# A helical minibinder against tick cystatin-2

The surface this binder covers on cystatin-2, from the tick Ornithodoros, spans several strands, the loops beside them and a short stretch of helix. The binder lays two helices across it. All the structures and binding effects described here are computed, and none has been measured.

Target sequence: MSSFKVAVLLIAVYGASQGTSIPGGWTRQDPTEARFLELAHFATSSQTEGREFYDTVVTVKEVETQVVAGMNYKLTIEISPSVCKIGEVQYSAEQCVPKDAQQKSTCVAVIYHVPWQNQKSVTSYRCE

Starting binder: SEELERRARRLRAELARLQREYERLLDEYERTGGAAEQLKRVEEQMRHIALEIARVERELAAQ

Here is the predicted structure of the unmutated complex.
Amino acid sequence: MSSFKVAVLLIAVYGASQGTSIPGGWTRQDPTEARFLELAHFATSSQTEGREFYDTVVTVKEVETQVVAGMNYKLTIEISPSVCKIGEVQYSAEQCVPKDAQQKSTCVAVIYHVPWQNQKSVTSYRCE
Amino acid sequence: SEELERRARRLRAELARLQREYERLLDEYERTGGAAEQLKRVEEQMRHIALEIARVERELAAQ
């Protein structure tokens, strides 16, 4: 009869201050940088199916990046219906202000961007 | 193993450094059209490191 000592290895991730690479190679970024707000507007303005008015971005809450052959950006954003009617005006972050900024939803958008190939597309967009 | 965990931490730190360099070069590229080759090289470096991180993480999960 062999005794087998079951070693439960609890790996406690200590210190949230260490640079974190999330499984799948996602890296957290500063969500307040202007480039990410620009990407957020790009993503929400592309979502026109079934809508009368463009949504606009209220807040970029979280940004993660993943290098591929180019860059994936995963943005967690708060959006709100804007004053801009789809088909009547061209989307503009400056002009398309919220109708009621208290009416907001949270969405996660993924954007694939390869600058040197002029490739930029929204590959996933999901709202609560 | 502890050795694989240390390697993963070093790779993640390097990737974070390269991400900051990528952002700087992207800003220059959008402003001037310059630095395209540097931007591509940094992306390639980041991609190689991300693949290595994935390999190390698979080995850790298989322990």
């Amino acid at each position: 009869m062999s005794s087998f000592k079951v070693a439960v290895l609890l790996i406690a991730v200590y210190g949230a201050s260490q640079g974190t690479s999330i499984p799948g190679g996602w890296t957290r970024q500063d969500p307040t940088e202007a480039r990410f707000l620009e990407l957020a507007h790009f993503a929400t303005s592309s979502q026109t199916e079934g809508r009368e008015f463009y949504d606009t971005v209220v807040t970029v809450k979280e940004v993660e990046t993943q290098v591929v052959a180019g860059m994936n950006y995963k943005l967690t954003i708060e959006i709100s219906p804007s004053v801009c009617k789809i088909g009547e005006v061209q989307y503009s972050a400056e002009q398309c202000v919220p109708k009621d900024a208290q009416q907001k939803s949270t969405c996660v958008a993924v954007i694939y961007h390869v600058p040197w190939q002029n490739q930029k597309s929204v590959t996933s967009y999901r709202c609560e | 193993s502890e050795e694989l965990e240390r390697r993963a931490r070093r790779l993640r730190a390097e990737l974070a450094r390269l991400q900051r360099e990528y952002e700087r070069l992207l800003d220059e590229y959008e402003r001037t059209g310059g630095a395209a080759e540097q931007l591509k090289r940094v992306e390639e470096q980041m991609r190689h490191i991300a693949l290595e991180i994935a390999r190390v993480e698979r080995e850790l999960a298989a322990q």

Each variant is built on, and compared with, the baseline, meaning the best design so far.

## 1. Arg12→Asn and Tyr29→Val

In the binder's first helix, Arg12 rests against target Ser21, and Tyr29 against target Pro115. With both replaced, predicted affinity is severely compromised. No reliable pose emerges, so although the shorter side chains may fail to reach their partners, neither mutation can be singled out.

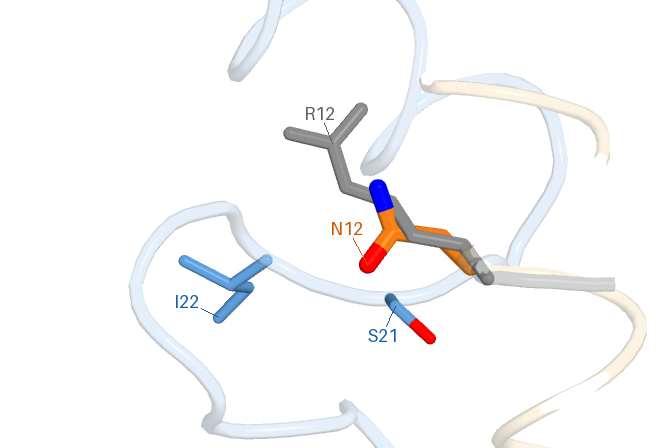
Arg12→Asn near target Ser21 and Ile22, with the old side chain gray, the new one orange and target residues blue. The close-ups each come from a single predicted structure, whose polar contacts are dashed; only those that persist from model to model count as bonds in the text.

## 2. Glu43→Phe

Glu43, in the binder's second helix, lies against target Val67 and Trp116 and hydrogen-bonds to the backbone of Gly70. The variant is predicted to be far better able to bind, and becomes the baseline. The ring contacts target Val67, Ala69, Gly70, Met71 and Trp116, while binder Tyr22 also gains contact with that tryptophan. This largely nonpolar site probably suits a ring better than a carboxylate, which is costly to strip of water.

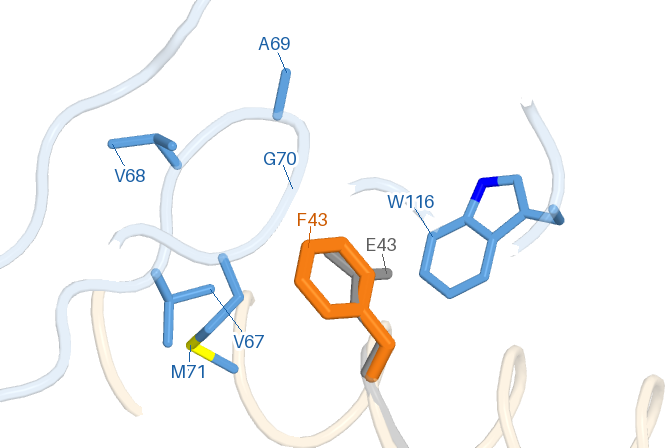
Glu43→Phe among target Val67, Ala69, Gly70, Met71 and Trp116.

## 3. Gln19→Thr and Ala36→Ile

Binder Gln19, in the first helix, touches target Gln29, Thr65 and Met71, hydrogen-bonding to the threonine; binder Ala36, in the second, has no consistent partner. The expected effect is stronger binding, and both mutations are kept. Thr19 still meets target Gln29 and Thr65 but lacks the hydrogen bond, and Ile36 only grazes target Trp116. These contacts do not readily explain the gain.

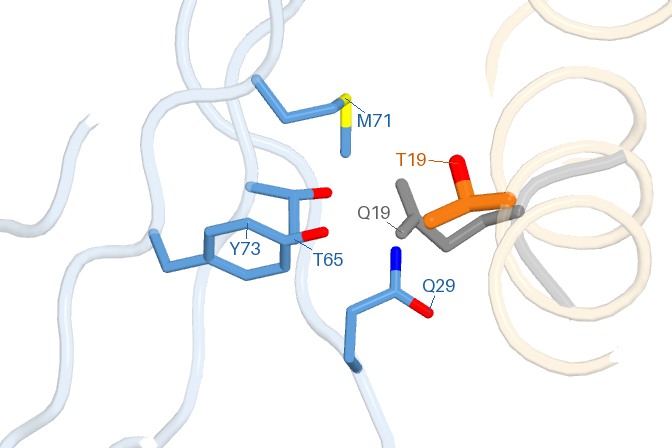
Gln19→Thr beside target Gln29, Thr65, Met71 and Tyr73.

## 4. Tyr29→Phe and Leu39→Lys

Binder Tyr29 and Leu39 meet target Pro115 from different helices, and the leucine also reaches target Trp116. Should these mutations be adopted, the target is predicted to be held far more weakly. The binder cannot be placed with confidence. A charge against this nonpolar loop is a plausible cause, though the lost tyrosine hydroxyl could also matter.

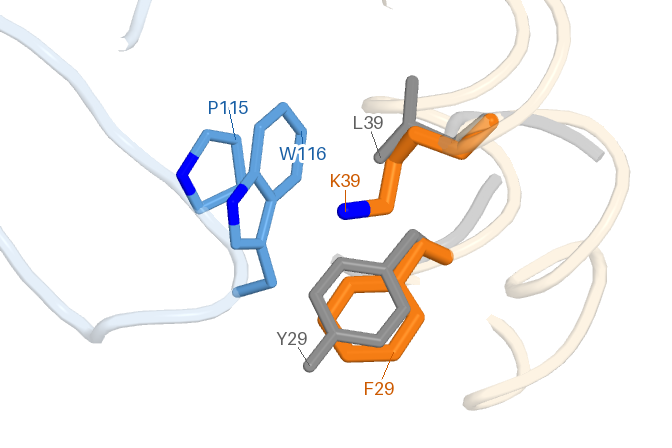
Leu39→Lys and Tyr29→Phe, overlaid on the earlier pose, by target Pro115 and Trp116.

## 5. Leu60→Ile

Leu60, near the end of the binder's second helix, makes no lasting contact with the target. Predicted affinity is essentially unaltered, and the baseline stands. Isoleucine finds no partner either, as one might expect of a conservative swap outside the interface.

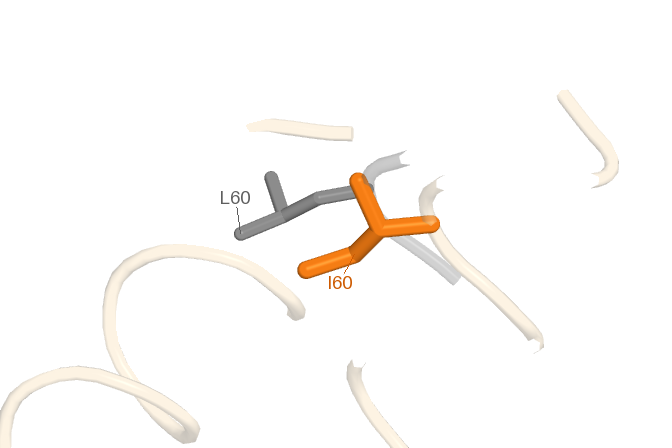
Leu60→Ile, with no target residue near enough to draw.

## 6. Met46→Val and Ala50→Asp

On the binder's second helix, Met46 covers target Val67 and Met71, while Ala50 brushes target Pro23, Gly24 and Val67. The pair is expected to leave the binder much less able to bind. The pose is uncertain; valine may leave a gap, or aspartate may be poorly solvated against these nonpolar neighbours.

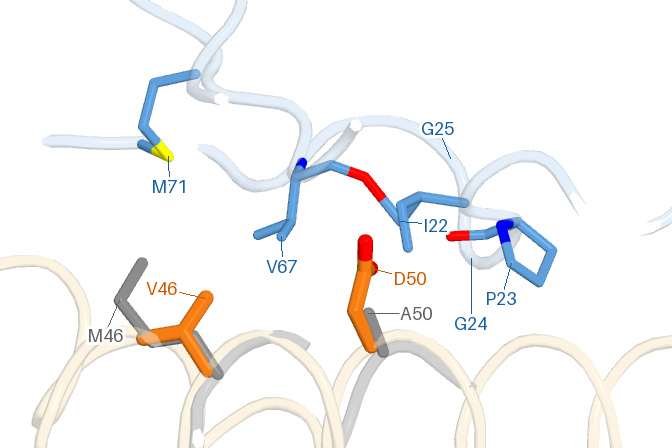
Ala50→Asp and Met46→Val, overlaid on the earlier pose, near target Pro23, Gly24, Val67 and Met71.

## 7. Glu30→Phe

Glu30, in the binder's first helix, makes only glancing contact with target Arg35 and His113. The computed effect of phenylalanine here is much weaker binding. The ring does settle against target His113, but perhaps that cannot repay the loss of an acid near the arginine.

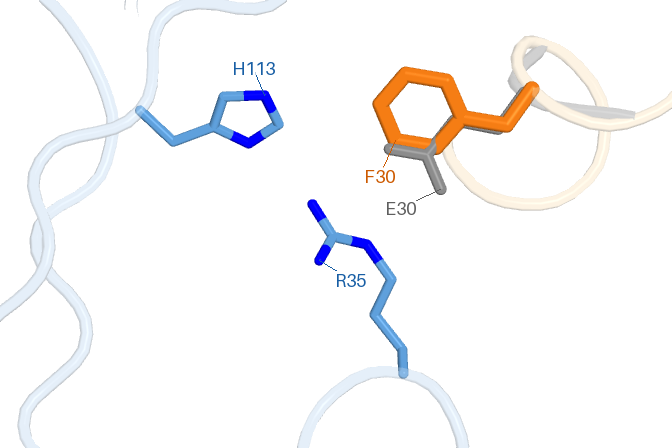
Glu30→Phe beside target Arg35 and His113.

## 8. Lys40→Arg

Lys40, in the binder's second helix, leans on target Trp116. With arginine there, the target is expected to be held about equally tightly, and lysine stays. The contact persists, presumably because either long side chain can lie along the indole ring.

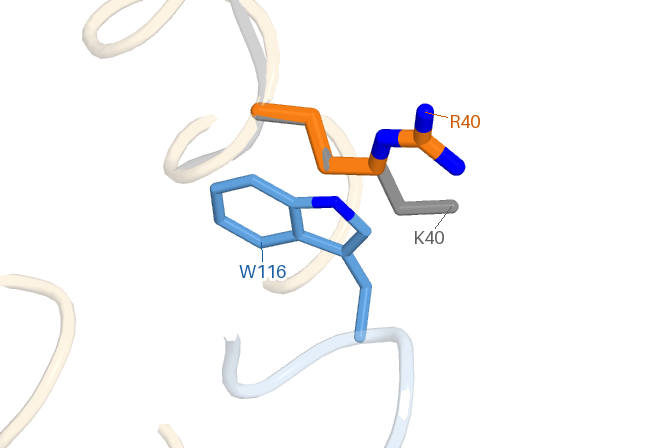
Lys40→Arg next to target Trp116.

## 9. Leu51→Val and Glu57→Ser

Further along that helix, binder Leu51 skims target Pro23, and binder Glu57 has no regular partner. Predicted affinity is about the same, and neither mutation is kept. Neither new residue engages the target consistently, suggesting that these positions contribute little.

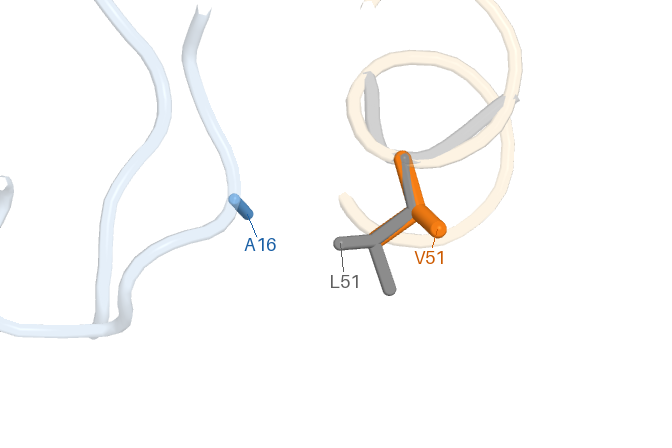
Leu51→Val, with target Ala16.

## 10. Glu30→Trp

Binder Glu30, at the fringe of target Arg35 and His113, now becomes tryptophan. The variant is modelled as far less able to bind, and yields no dependable pose. Taken with phenylalanine, this suggests that the position needs its charge, tolerates aromatic bulk poorly, or both.

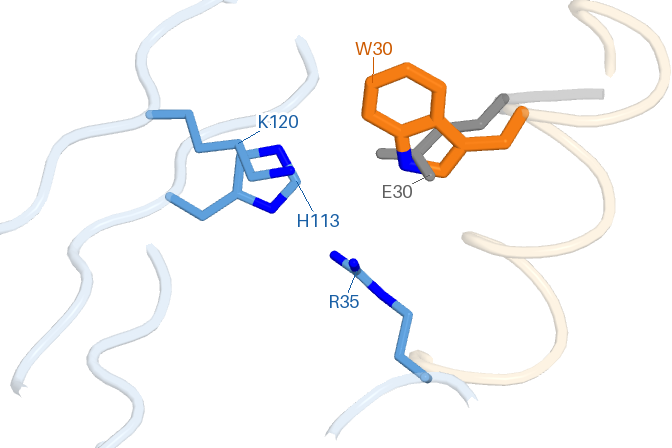
Glu30→Trp, overlaid on the earlier pose, near target Arg35, His113 and Lys120.

## 11. Glu23→Arg and Arg47→Glu

Glu23, in the binder's first helix, forms a salt bridge with target Arg35 and touches Phe36 and Tyr73, hydrogen-bonding to the latter. Binder Arg47, in the second, rests on target Val67. The predicted effect of reversing both charges is much weaker binding. Repulsion from target Arg35 is a reasonable suspect, but with two mutations and no settled pose it remains a guess.

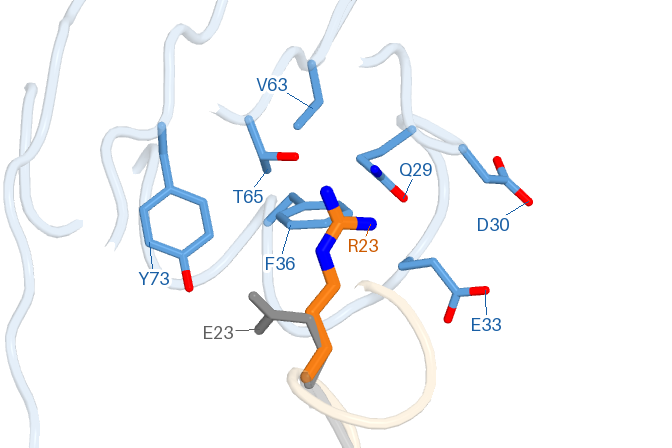
Glu23→Arg, overlaid on the earlier pose, near target Gln29, Glu33, Phe36 and Tyr73.

## 12. Phe43→Glu

Binder Phe43, nestled among target Val67, Ala69, Gly70, Met71 and Trp116, reverts to glutamate. Should this be adopted, the target is predicted to be held far more weakly. The hydrogen bond to target Gly70 returns, but packing shrinks and binder Tyr22 loses target Trp116. Nonpolar coverage appears to be worth more here than that bond.

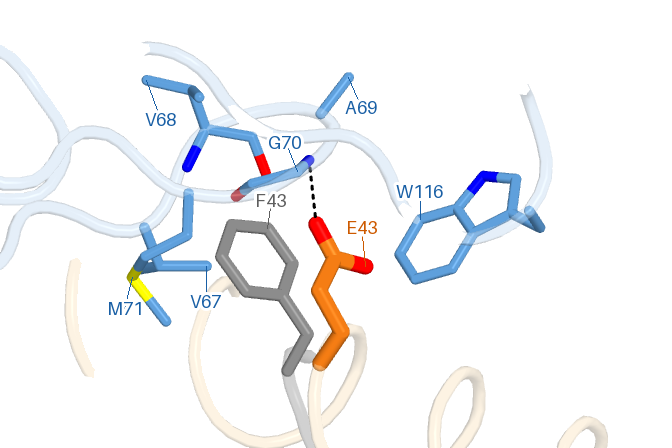
Phe43→Glu among target Val67, Ala69, Gly70, Met71 and Trp116.

## 13. Arg12→Phe

In the current baseline, binder Arg12 hydrogen-bonds to the backbone of target Trp26. With phenylalanine, computed affinity is badly compromised and the placement becomes unreliable. A phenyl ring cannot donate that bond, so the position may require a long polar side chain, which would also fit the asparagine variant.

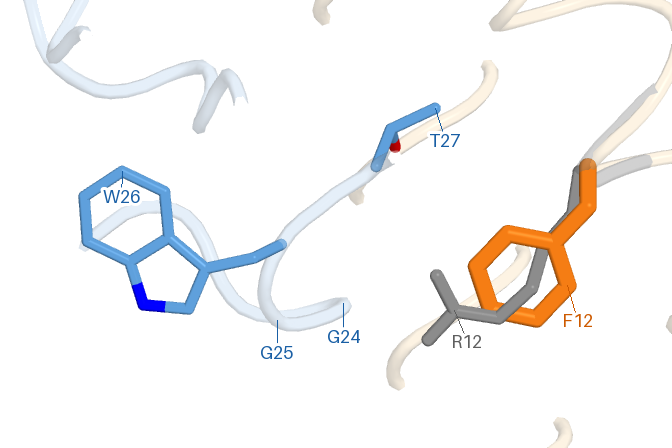
Arg12→Phe, overlaid on the earlier pose, by target Gly24, Gly25, Trp26 and Thr27.

## 14. Leu26→Ile and Ala50→Lys

Leu26, in the binder's first helix, fits against target Arg35, His113 and Pro115; binder Ala50 lightly touches target Pro23, Gly24 and Val67. This variant is predicted to be much less able to bind, and has no trustworthy pose. Isoleucine's branching may spoil the fit, or lysine may be too large and charged for the alanine's place.

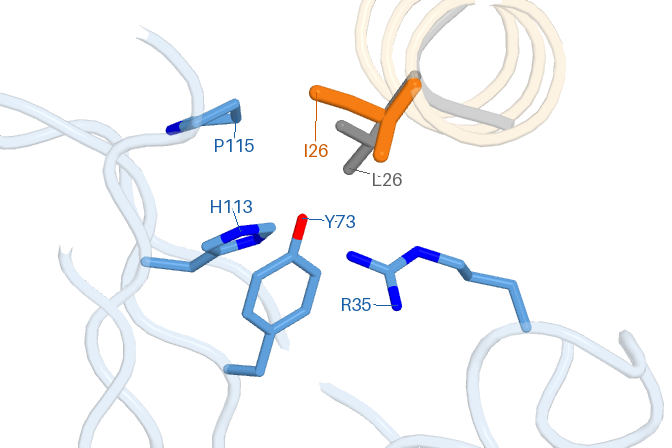
Leu26→Ile, overlaid on the earlier pose, near target Arg35, Tyr73, His113 and Pro115.

## 15. Leu26→Ala and Phe43→Glu

Binder Leu26 spans target Arg35, His113 and Pro115, and binder Phe43 sits between the target's Val67–Met71 segment and Trp116. The expected effect of replacing both is far weaker binding. Ala26 retains only target Pro115, and Glu43 has just target Val67 and the Gly70 hydrogen bond.

The binder shifts, separating its Tyr22 from target Trp116 and its Glu23 from target Phe36. New contacts form, including a salt bridge from binder Arg20 to target Glu33, but apparently cannot replace the lost packing.

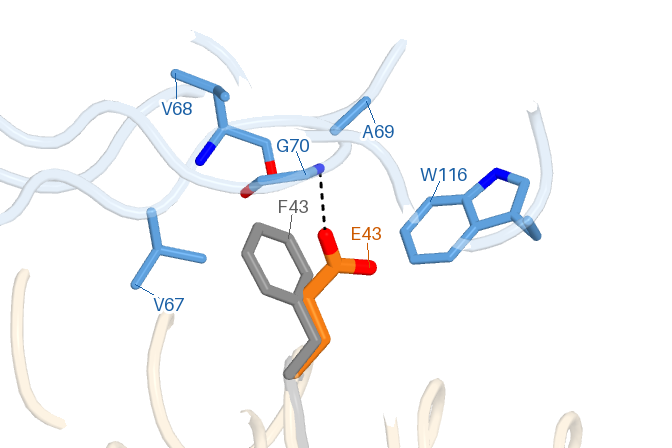
Phe43→Glu, with the old binder overlaid on the new pose, near target Val67, Gly70 and Trp116.

## 16. Thr19→Asn and Phe43→Leu

Binder Thr19 touches target Gln29 and Thr65, while binder Phe43 occupies the nonpolar site beside target Trp116. With both mutations, the target is expected to be held much more weakly. Asn19 hydrogen-bonds to both of threonine's partners. Leu43 keeps target Val67, Gly70 and Trp116 but misses Ala69 and Met71, and binder Tyr22 again loses the tryptophan. Leucine may underfill the site, though asparagine, a poor helix former, could share the blame.

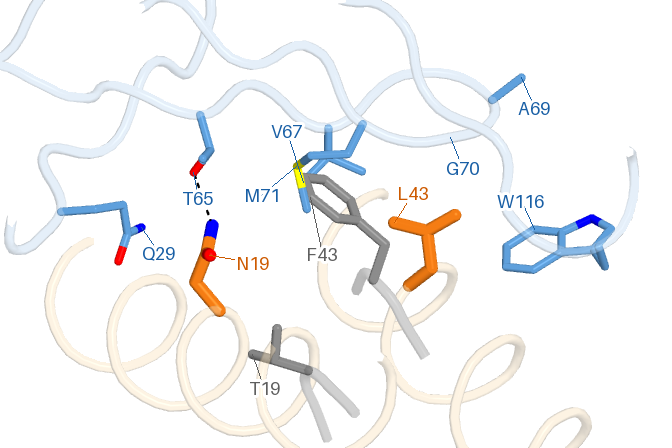
Phe43→Leu and Thr19→Asn, with target Gln29, Thr65, Val67, Met71 and Trp116.

## 17. Glu23→Phe and Leu60→Ile

Binder Glu23 pairs with target Arg35 and contacts Phe36 and Tyr73, whereas binder Leu60 lies outside the interface. Predicted affinity is improved, and both mutations enter the baseline. Phe23 lies against all three target residues, its backbone hydrogen-bonding to Arg35, and binder Asp27 takes over the salt bridge. Meanwhile binder Thr19 loses target Gln29, and binder Phe43 and Met46 lose target Met71. Since Leu60→Ile alone changes little, the gain probably comes from seating a ring among aromatic neighbours while the arginine keeps an acidic partner.

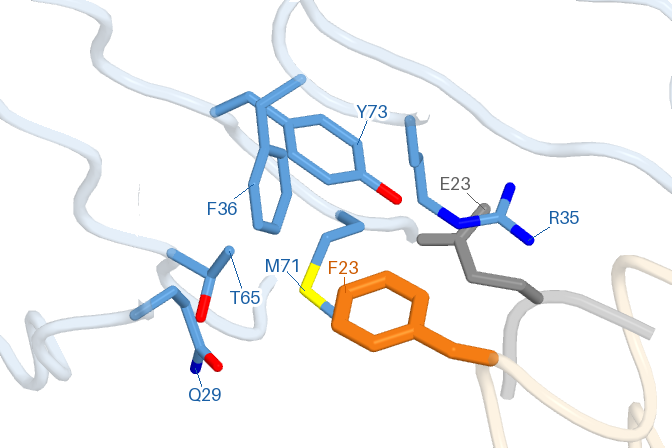
Glu23→Phe beside target Arg35, Phe36 and Tyr73.

## What the target wants

The best design is variant 17, which carries Gln19→Thr, Glu23→Phe, Ala36→Ile, Glu43→Phe and Leu60→Ile. It is predicted to bind far better than the start, with a confidently modelled interface.

Final binder: SEELERRARRLRAELARLTREYFRLLDEYERTGGAIEQLKRVFEQMRHIALEIARVEREIAAQ

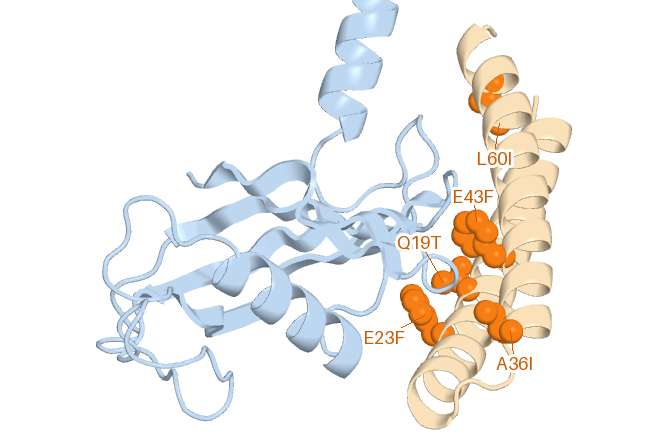
The final complex, with the target pale blue, the binder pale orange and side chains that differ from the start as orange spheres.

The predictions favor phenylalanine at binder position 43, between target Val67 and Trp116, and at position 23, against target Phe36 and Tyr73, with binder Asp27 pairing with target Arg35. Around these they favor mostly nonpolar packing. Binder Tyr22, Leu26, Tyr29, Ile36 and Leu39 cover the target's Pro115–Trp116 loop, joined by lysine or arginine at 40, while binder Met46, Arg47 and a small Ala50 surround target Val67.

They also favor keeping binder Arg12 and Glu30, where aromatic replacements cost heavily, and avoiding glutamate at 43. Charges at binder positions 39 and 50, charge reversals at 23 and 47, and smaller or β-branched residues at 26 and 46 look unfavorable too, though that evidence comes only from paired mutations. Binder positions 51, 57 and 60 appear indifferent to the changes tried.